Student: The target is the polymerase nucleotidyl transferase domain-containing protein from Cytophagales.

Target sequence: MKATTIDREFILETLRAIRDRLRTEFGIERIGLYGSFARNEQTEKSDIDLVYELAVGRHLVWQEKDRLYRILRRRLHRKIDLVNQEIMNPFVSYYMRKDVIYV

Starting nanobody: QVQLVESGGGLVQAEGSLRLSCLVSGDIPIPYIMGWYRQAPGKQREFVARIIDADFLNYADSVRGRFTISKDNSKKTLYLQMGSLQPEDTAVYYCRLRSYGDYWGQGTQVTVSS

In silico complex, binder last:
């Protein structure tokens, strides 16, 4: 099965199933989908664009970032571009806010 | 095509238990996520529980602590163990499989008497 058969609704449903664990394990208060998948404009080459927000004062060390990526990658079955909202480029953040869907 | 067949519904007294099953057949698309939804008379269908695997599942607040979702991949079967049932749990319960398509069973009636 090709990755282009994955769509926005599959991704959102998957994130909803994972969300509680991300909060307790990593301190992630919100996670959202943006970019081509959020707009239903994805192609077979599109990566899944995800943005997350951490609880105040919470930081992820390298091992936690790696584990977070692996959890998401294994359940979404597609390459992921995962970004902390706090350090996101302001230009990217501006356009992300136009299409982001938080779970 | 994917087919979902629910079973295990019935009449049960308040505080009782039931286990619902959903047998999945056909060519199952991968990846997928499964869940249970319910619809009471005169109400819109509502989310009950969803599962990717034993580590990643979640519940509606109204059933958390009383219901347990699980699946057996070798039997292609999704389960919903329902405990501490109350009259407000009375509904038709539907199995759902979401992939690039959206598949629903025909439903099984659960009736909880006081």
């Amino acid at each position: 099965m090709k990755a282009t058969t994955i769509d926005r609704e599959f991704i959102l449903e998957t994130l909803r199933a994972i969300r509680d664990r991300l909060r307790t394990e990593f301190g992630i208060e919100r996670i959202g989908l943006y970019g081509s998948f959020a707009r239903n404009e994805q192609t077979e080459k599109s990566d899944i664009d995800l943005v997350y927000e951490l609880a105040v004062g919470r930081h992820l060390v390298w091992q936690e970032k790696d584990r977070l990526y692996r959890i998401l990658r294994r359940r979404l079955h597609r390459k992921i571009d995962l970004v902390n909202q706090e350090i996101m480029n302001p230009f990217v953040s501006y356009y992300m806010r136009k299409d982001v869907i938080y779970v | 095509q994917v087919q979902l067949v629910e079973s295990g519904g019935g009449l049960v007294q308040a505080e009782g238990s039931l286990r619902l099953s959903c047998l999945v057949s056909g060519d199952i698309p991968i990846p997928y996520i499964m869940g249970w939804y319910r619809q009471a008379p005169g109400k819109q269908r509502e989310f009950v529980a969803r599962i990717i695997d034993a580590d990643f599942l979640n519940y509606a607040d109204s059933v958390r602590g009383r219901f347990t979702i699980s699946k057996d991949n070798s039997k292609k079967t999704l389960y919903l163990q329902m405990g501490s049932l109350q009259p407000e749990d009375t509904a038709v319960y539907y199995c759902r499989l979401r992939s690039y398509g959206d598949y629903w069973g025909q439903g099984t009636q659960v009736t909880v008497s006081s």

Tutor: All structures and binding outcomes here are computational predictions, and none is a laboratory measurement.

Student: Numbering sequentially along each chain, the first variant is R96D. The binder's Arg96, in CDR3, forms a salt bridge with the target's Glu13. What does reversing its charge do?

Tutor: It is computed to be strongly unfavorable against the starting design, which remains the template, meaning the best design so far. The variant has no reliable placement on the target. Aspartate probably turns an attraction to Glu13 into repulsion.

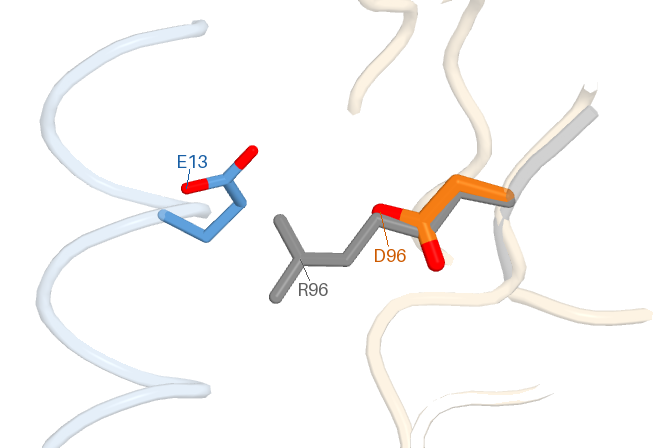
R96D is overlaid on the template's pose near target Glu13, with the old side chain gray, the new one orange and target residues blue. In every panel, a dashed line is a polar contact in that particular model; some don't hold up in repeat predictions, and the text doesn't count them.

Student: What about S99V? Ser99, also in CDR3, only grazes the target's Asp7 and Phe10.

Tutor: This variant is far inferior by the score, and its binding mode is uncertain. Such faint contacts do not explain the loss, though a greasy side chain may be unsuitable where serine offers a hydroxyl.

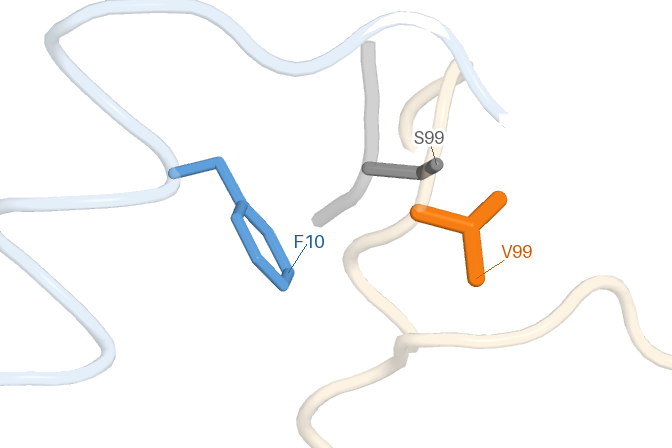
S99V is shown beside target Phe10.

Student: In CDR2, Arg50 lies against the target's Glu13, Arg16 and Ala17. It pairs with Glu13 but sits near the positive target residues Arg16 and Arg19. How does R50Y fare?

Tutor: It is expected to hurt badly, and no trustworthy complex emerges. Tyrosine removes both the attraction and the repulsion, and its rigid, bulky ring may fit poorly against this helix.

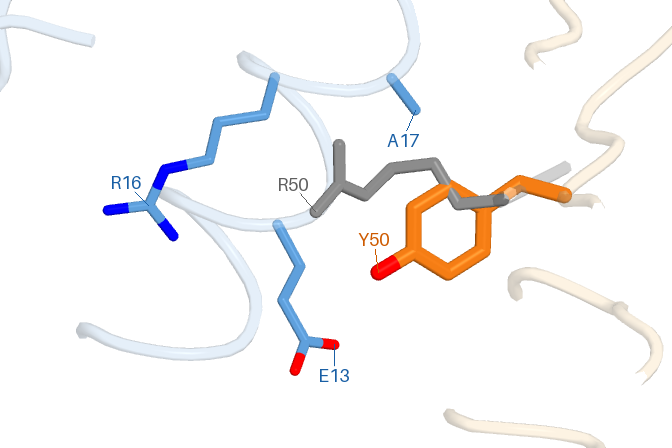
R50Y appears with target Glu13, Arg16 and Ala17.

Student: Consider I52L+L57P+R98K. In CDR2, Ile52 rests on the target's Thr14, Ala17, Ile18 and Arg75, while Leu57 brushes Ala17. In CDR3, Arg98 forms a salt bridge with target Asp7 and touches Glu9.

Tutor: The combination is inferior to the template by the score and cannot be placed with confidence. Leucine might alter the packing, or proline might distort the backbone, but no single mutation can be blamed.

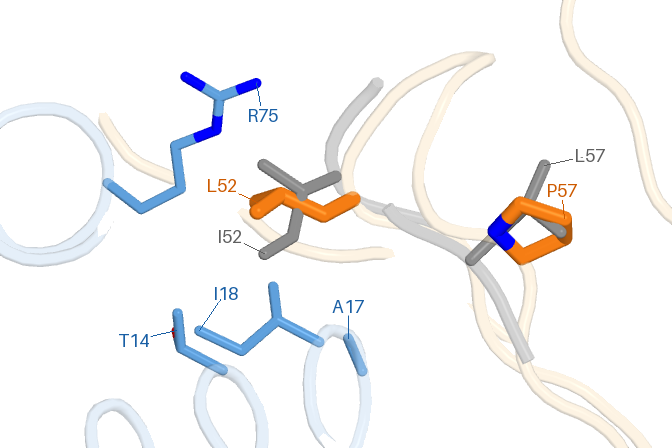
I52L and L57P are shown with target Thr14, Ala17, Ile18 and Arg75.

Student: S99Y puts an aromatic ring where serine lightly meets the target's Asp7 and Phe10. What happens?

Tutor: That is computed to be very unfavorable, with no dependable pose. Tyrosine has a hydroxyl and valine is compact, yet neither serves, so the position may need a side chain that is both small and polar.

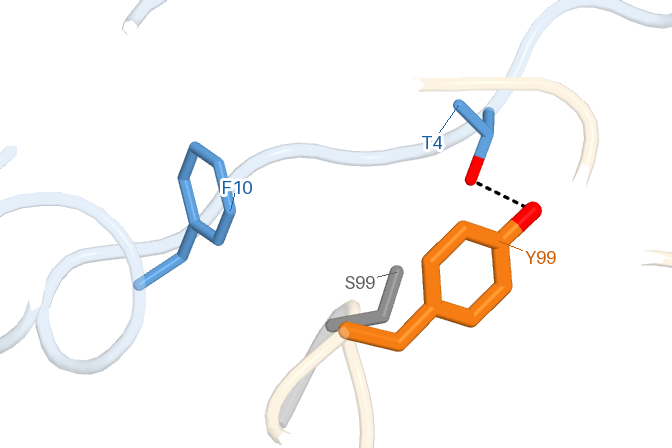
S99Y is drawn near target Thr4 and Phe10.

Student: In CDR1, Tyr32 makes only glancing contact with the target's Phe10. What is the result of Y32D?

Tutor: The mutation is expected to hurt severely, and the binder's placement becomes unclear. The lost contact seems too small to account for this. The ring may support the loop's shape, or a charge may be costly beside a hydrophobic patch.

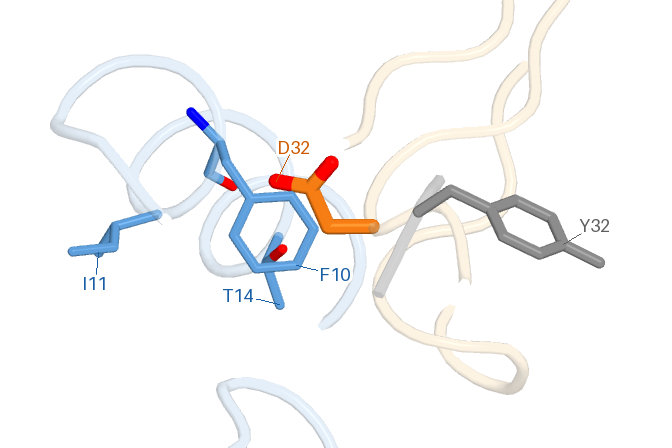
Y32D is overlaid on the template's pose with target Phe10, Ile11 and Thr14.

Student: L57A shortens the CDR2 leucine that just reaches the target's Ala17. Does that matter?

Tutor: The two designs are about level by the score, so the template keeps leucine. Ala57 still skims Ala17, while the binder's Tyr100 loses contact with target Met1. Leucine's extra carbons apparently contribute little.

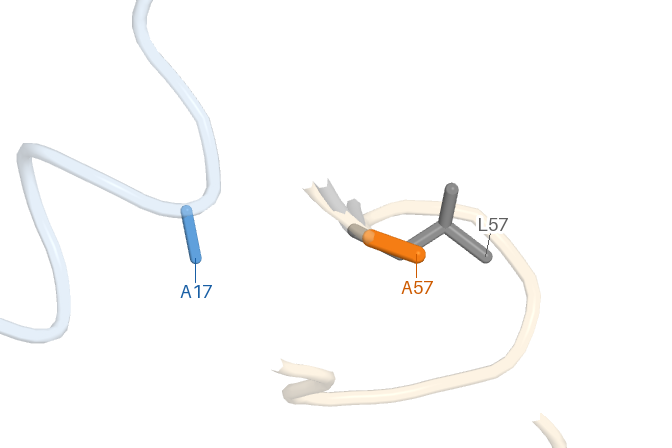
L57A is shown next to target Ala17.

Student: And R50N? It replaces the arginine that bridges to the target's Glu13, touches Arg16 and Ala17, and holds positive charge near Arg16 and Arg19.

Tutor: This is computed to be favorable, and it becomes the template. Asn50 has no stable target contact. Elsewhere, the binder's Ile30 and Pro31 gain packing against target His77 and Leu76 respectively, and its Asp55 gains a salt bridge to Arg75. The binder also loses its Tyr37 hydrogen bond to Glu13, its Arg64 salt bridge to Asp20 and its Tyr100 contact with Met1. A small neutral residue plausibly relieves the repulsion without tyrosine's bulk.

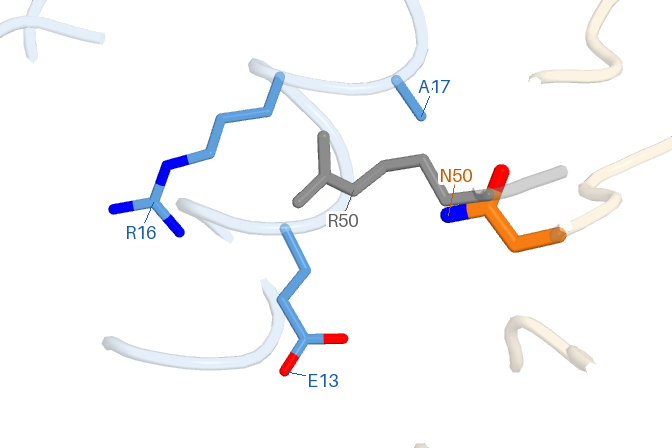
R50N appears with target Glu13, Arg16 and Ala17.

Student: On this template, Asn58 in CDR2 touches the target's Ala17 and hydrogen bonds to its backbone, Arg98 pairs with target Asp7, and Ser99 grazes target Phe10. What does N58D+R98K+S99T do?

Tutor: The variant is superior by the score, and all three mutations carry forward. Asp58 lies against the target's Arg16 and Ala17. Lys98 keeps the Asp7 bridge and adds packing on Glu9 and Phe10, while Thr99 only brushes Phe10. The binder's Asn50 now hydrogen bonds to Glu13, and its Phe56 reaches Ala17. However, its Pro31 leaves Leu76, and its Asp55 loses links to Arg21 and Arg75. Aspartate may suit the nearby target arginines, and threonine stays small and polar, but this variant alone cannot divide the credit.

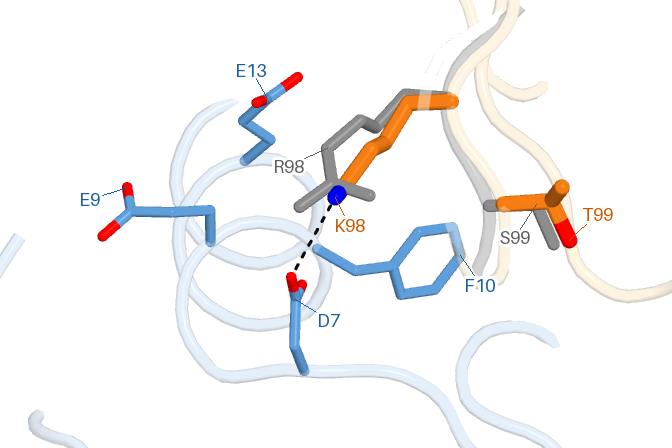
R98K and S99T are shown with target Asp7, Glu9, Phe10 and Glu13.

Student: K98R restores arginine where lysine contacts the target's Asp7, Glu9 and Phe10. How do the two compare?

Tutor: Arginine is far inferior by the score, so Lys98 stays. The Asp7 bridge survives, but the packing on Glu9 and Phe10 goes, as does the binder's Tyr100 contact with target Thr4. This isolates lysine's value in the present template. With the charge unchanged, its slimmer tip probably fits better.

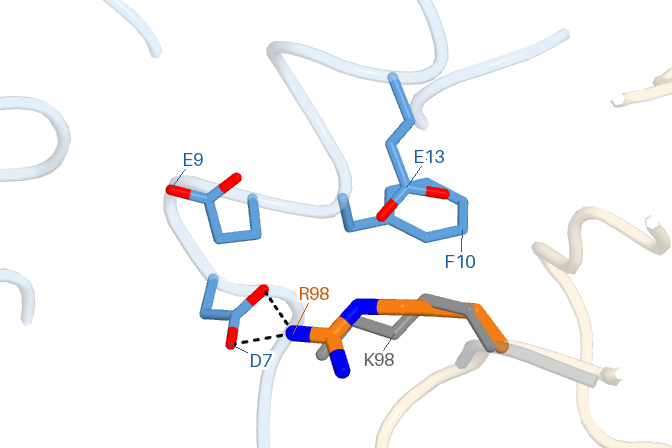
K98R is drawn with target Asp7, Glu9, Phe10 and Glu13.

Student: What about D58Y, at the aspartate resting on the target's Arg16 and Ala17?

Tutor: It is expected to hurt. Tyr58 touches the same residues, and the binder's Ile52 gains target Ile18, but its Ile33 loses Thr14 and its Asn50 loses the hydrogen bond to Glu13. Those shifts, along with removing a negative charge near Arg16, may explain the decline.

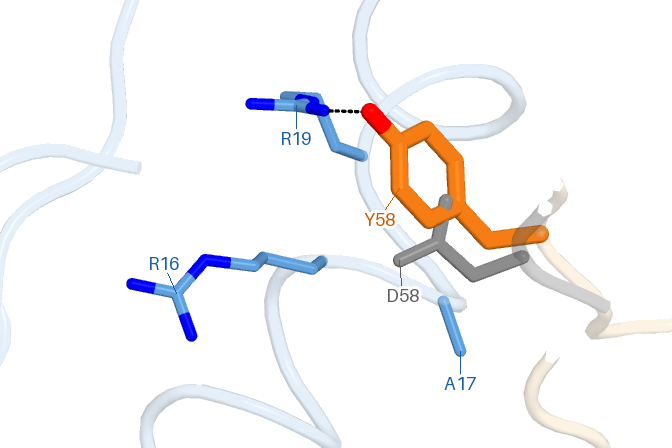
D58Y appears beside target Arg16, Ala17 and Arg19.

Student: Y32F+I33S+I52L spans CDR1 and CDR2. Tyr32 skims the target's Phe10, Ile33 sits on its Phe10, Glu13 and Thr14, and Ile52 meets its Thr14, Ala17 and Arg75. What is predicted?

Tutor: Together they are computed to be highly unfavorable, leaving no credible pose. Serine would remove much of the hydrophobic surface at position 33, and leucine would reshape position 52, although the individual effects remain unresolved.

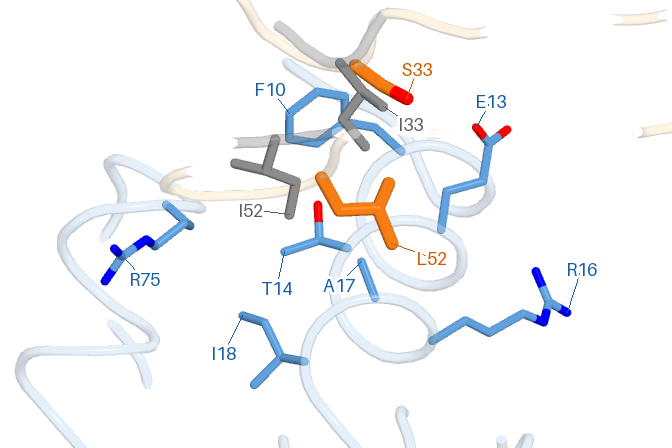
I52L and I33S are overlaid on the template's pose near target residues including Phe10, Glu13, Thr14, Ala17 and Arg75.

Student: Take I52E alone, which puts a charge where isoleucine contacts the target's Thr14, Ala17 and Arg75.

Tutor: By the score it is greatly inferior to the template, and the complex is uncertain. Although Arg75 offers an opposite charge, the site likely calls for nonpolar packing, and partly burying a carboxylate means stripping away its water.

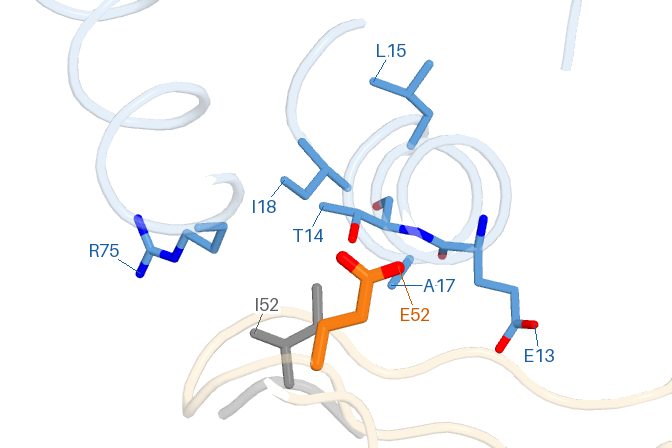
I52E is overlaid on the template's pose near target residues including Thr14, Ala17, Ile18 and Arg75.

Student: D58K flips the charge of the residue lying against the target's Arg16 and Ala17. What follows?

Tutor: This is expected to hurt a great deal, and no reliable arrangement is found. Lysine is probably repelled by the target's Arg16 and Arg19. The order at this position fits that reading: negative aspartate first, neutral tyrosine next, positive lysine last.

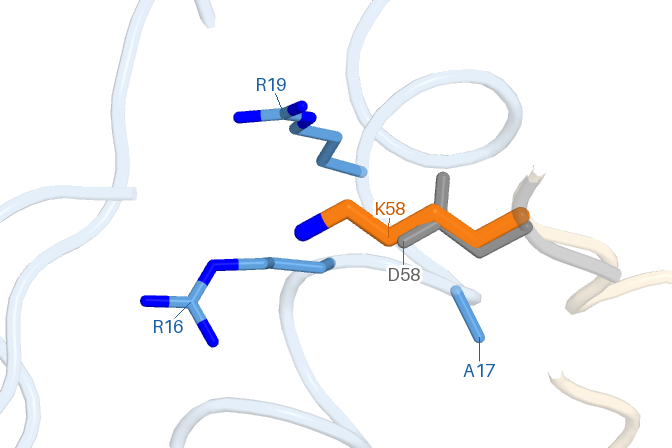
D58K is overlaid on the template's pose with target Arg16, Ala17 and Arg19.

Student: Phe56 in CDR2 nestles among the target's Ala17, Ile18, Arg21, Ile71 and Arg75. How does F56R do?

Tutor: It is computed to be strongly unfavorable, without a convincing pose. The ring seems suited to a hydrophobic patch between helices. Arginine would give up that fit and bring positive charge close to two target arginines.

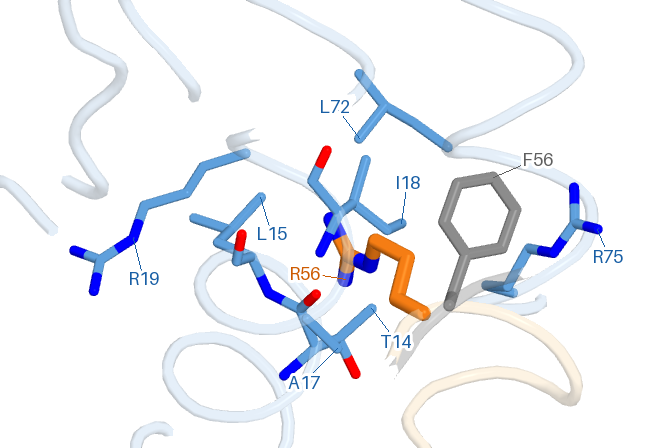
F56R is overlaid on the template's pose near target residues including Ala17, Ile18 and Arg75.

Student: R96K keeps a positive charge at the position that bridges to the target's Glu13. What is its effect?

Tutor: The variant is far inferior by the score, and its placement is unresolved. Since both aspartate and lysine fare poorly, charge alone seems insufficient. Arginine's reach and its broad hydrogen-bonding tip may be needed.

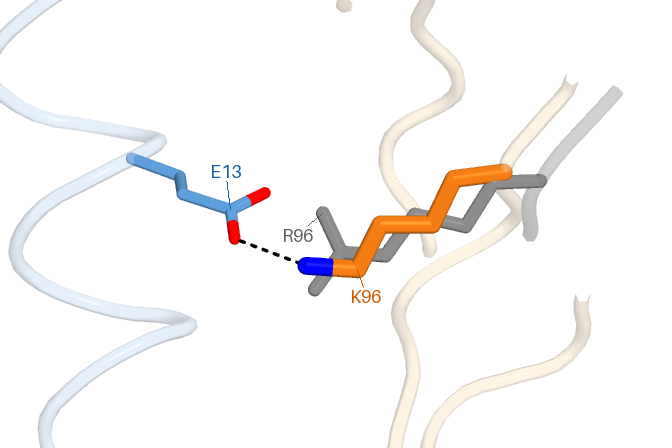
R96K is shown beside target Glu13.

Student: Which design comes out best overall?

Tutor: The one carrying R50N+N58D+R98K+S99T. It is far superior to the start by the score, and its interface is predicted with confidence.

Final sequence: QVQLVESGGGLVQAEGSLRLSCLVSGDIPIPYIMGWYRQAPGKQREFVANIIDADFLDYADSVRGRFTISKDNSKKTLYLQMGSLQPEDTAVYYCRLKTYGDYWGQGTQVTVSS

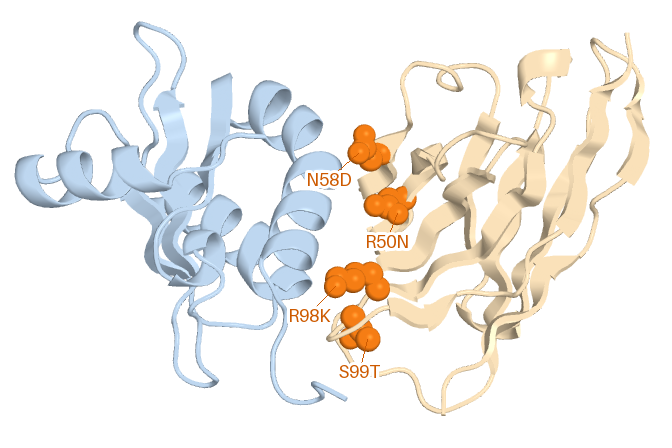
The final complex is shown with the target pale blue, the binder pale orange and side chains that differ from the start as orange spheres.

Student: What does this target want from a binder?

Tutor: The predictions favor a hydrophobic center with well-matched charges around it. The binder's Pro31 and Ile33 cover target Phe10, while its Ile52 and Phe56 lie between target Ala17 and Arg75. At the edges, its Ile30 meets His77, its Asp53 pairs with Arg75, and its Tyr100 lies along Ala3 to Ile6, though no variant tests these edge contacts.

On the binder, the preferred polar residues are arginine at 96 for target Glu13, lysine at 98 for target Asp7, aspartate at 58 near target Arg16, a small neutral asparagine at 50, and serine or threonine at 99. Position 57 tolerates alanine.

The predictions argue against glutamate at 52, arginine at 56, aspartate at 32, positive charge or a large ring at 50 and 58, and valine or tyrosine at 99. They also warn against treating lysine and arginine as interchangeable, since positions 96 and 98 have opposite preferences.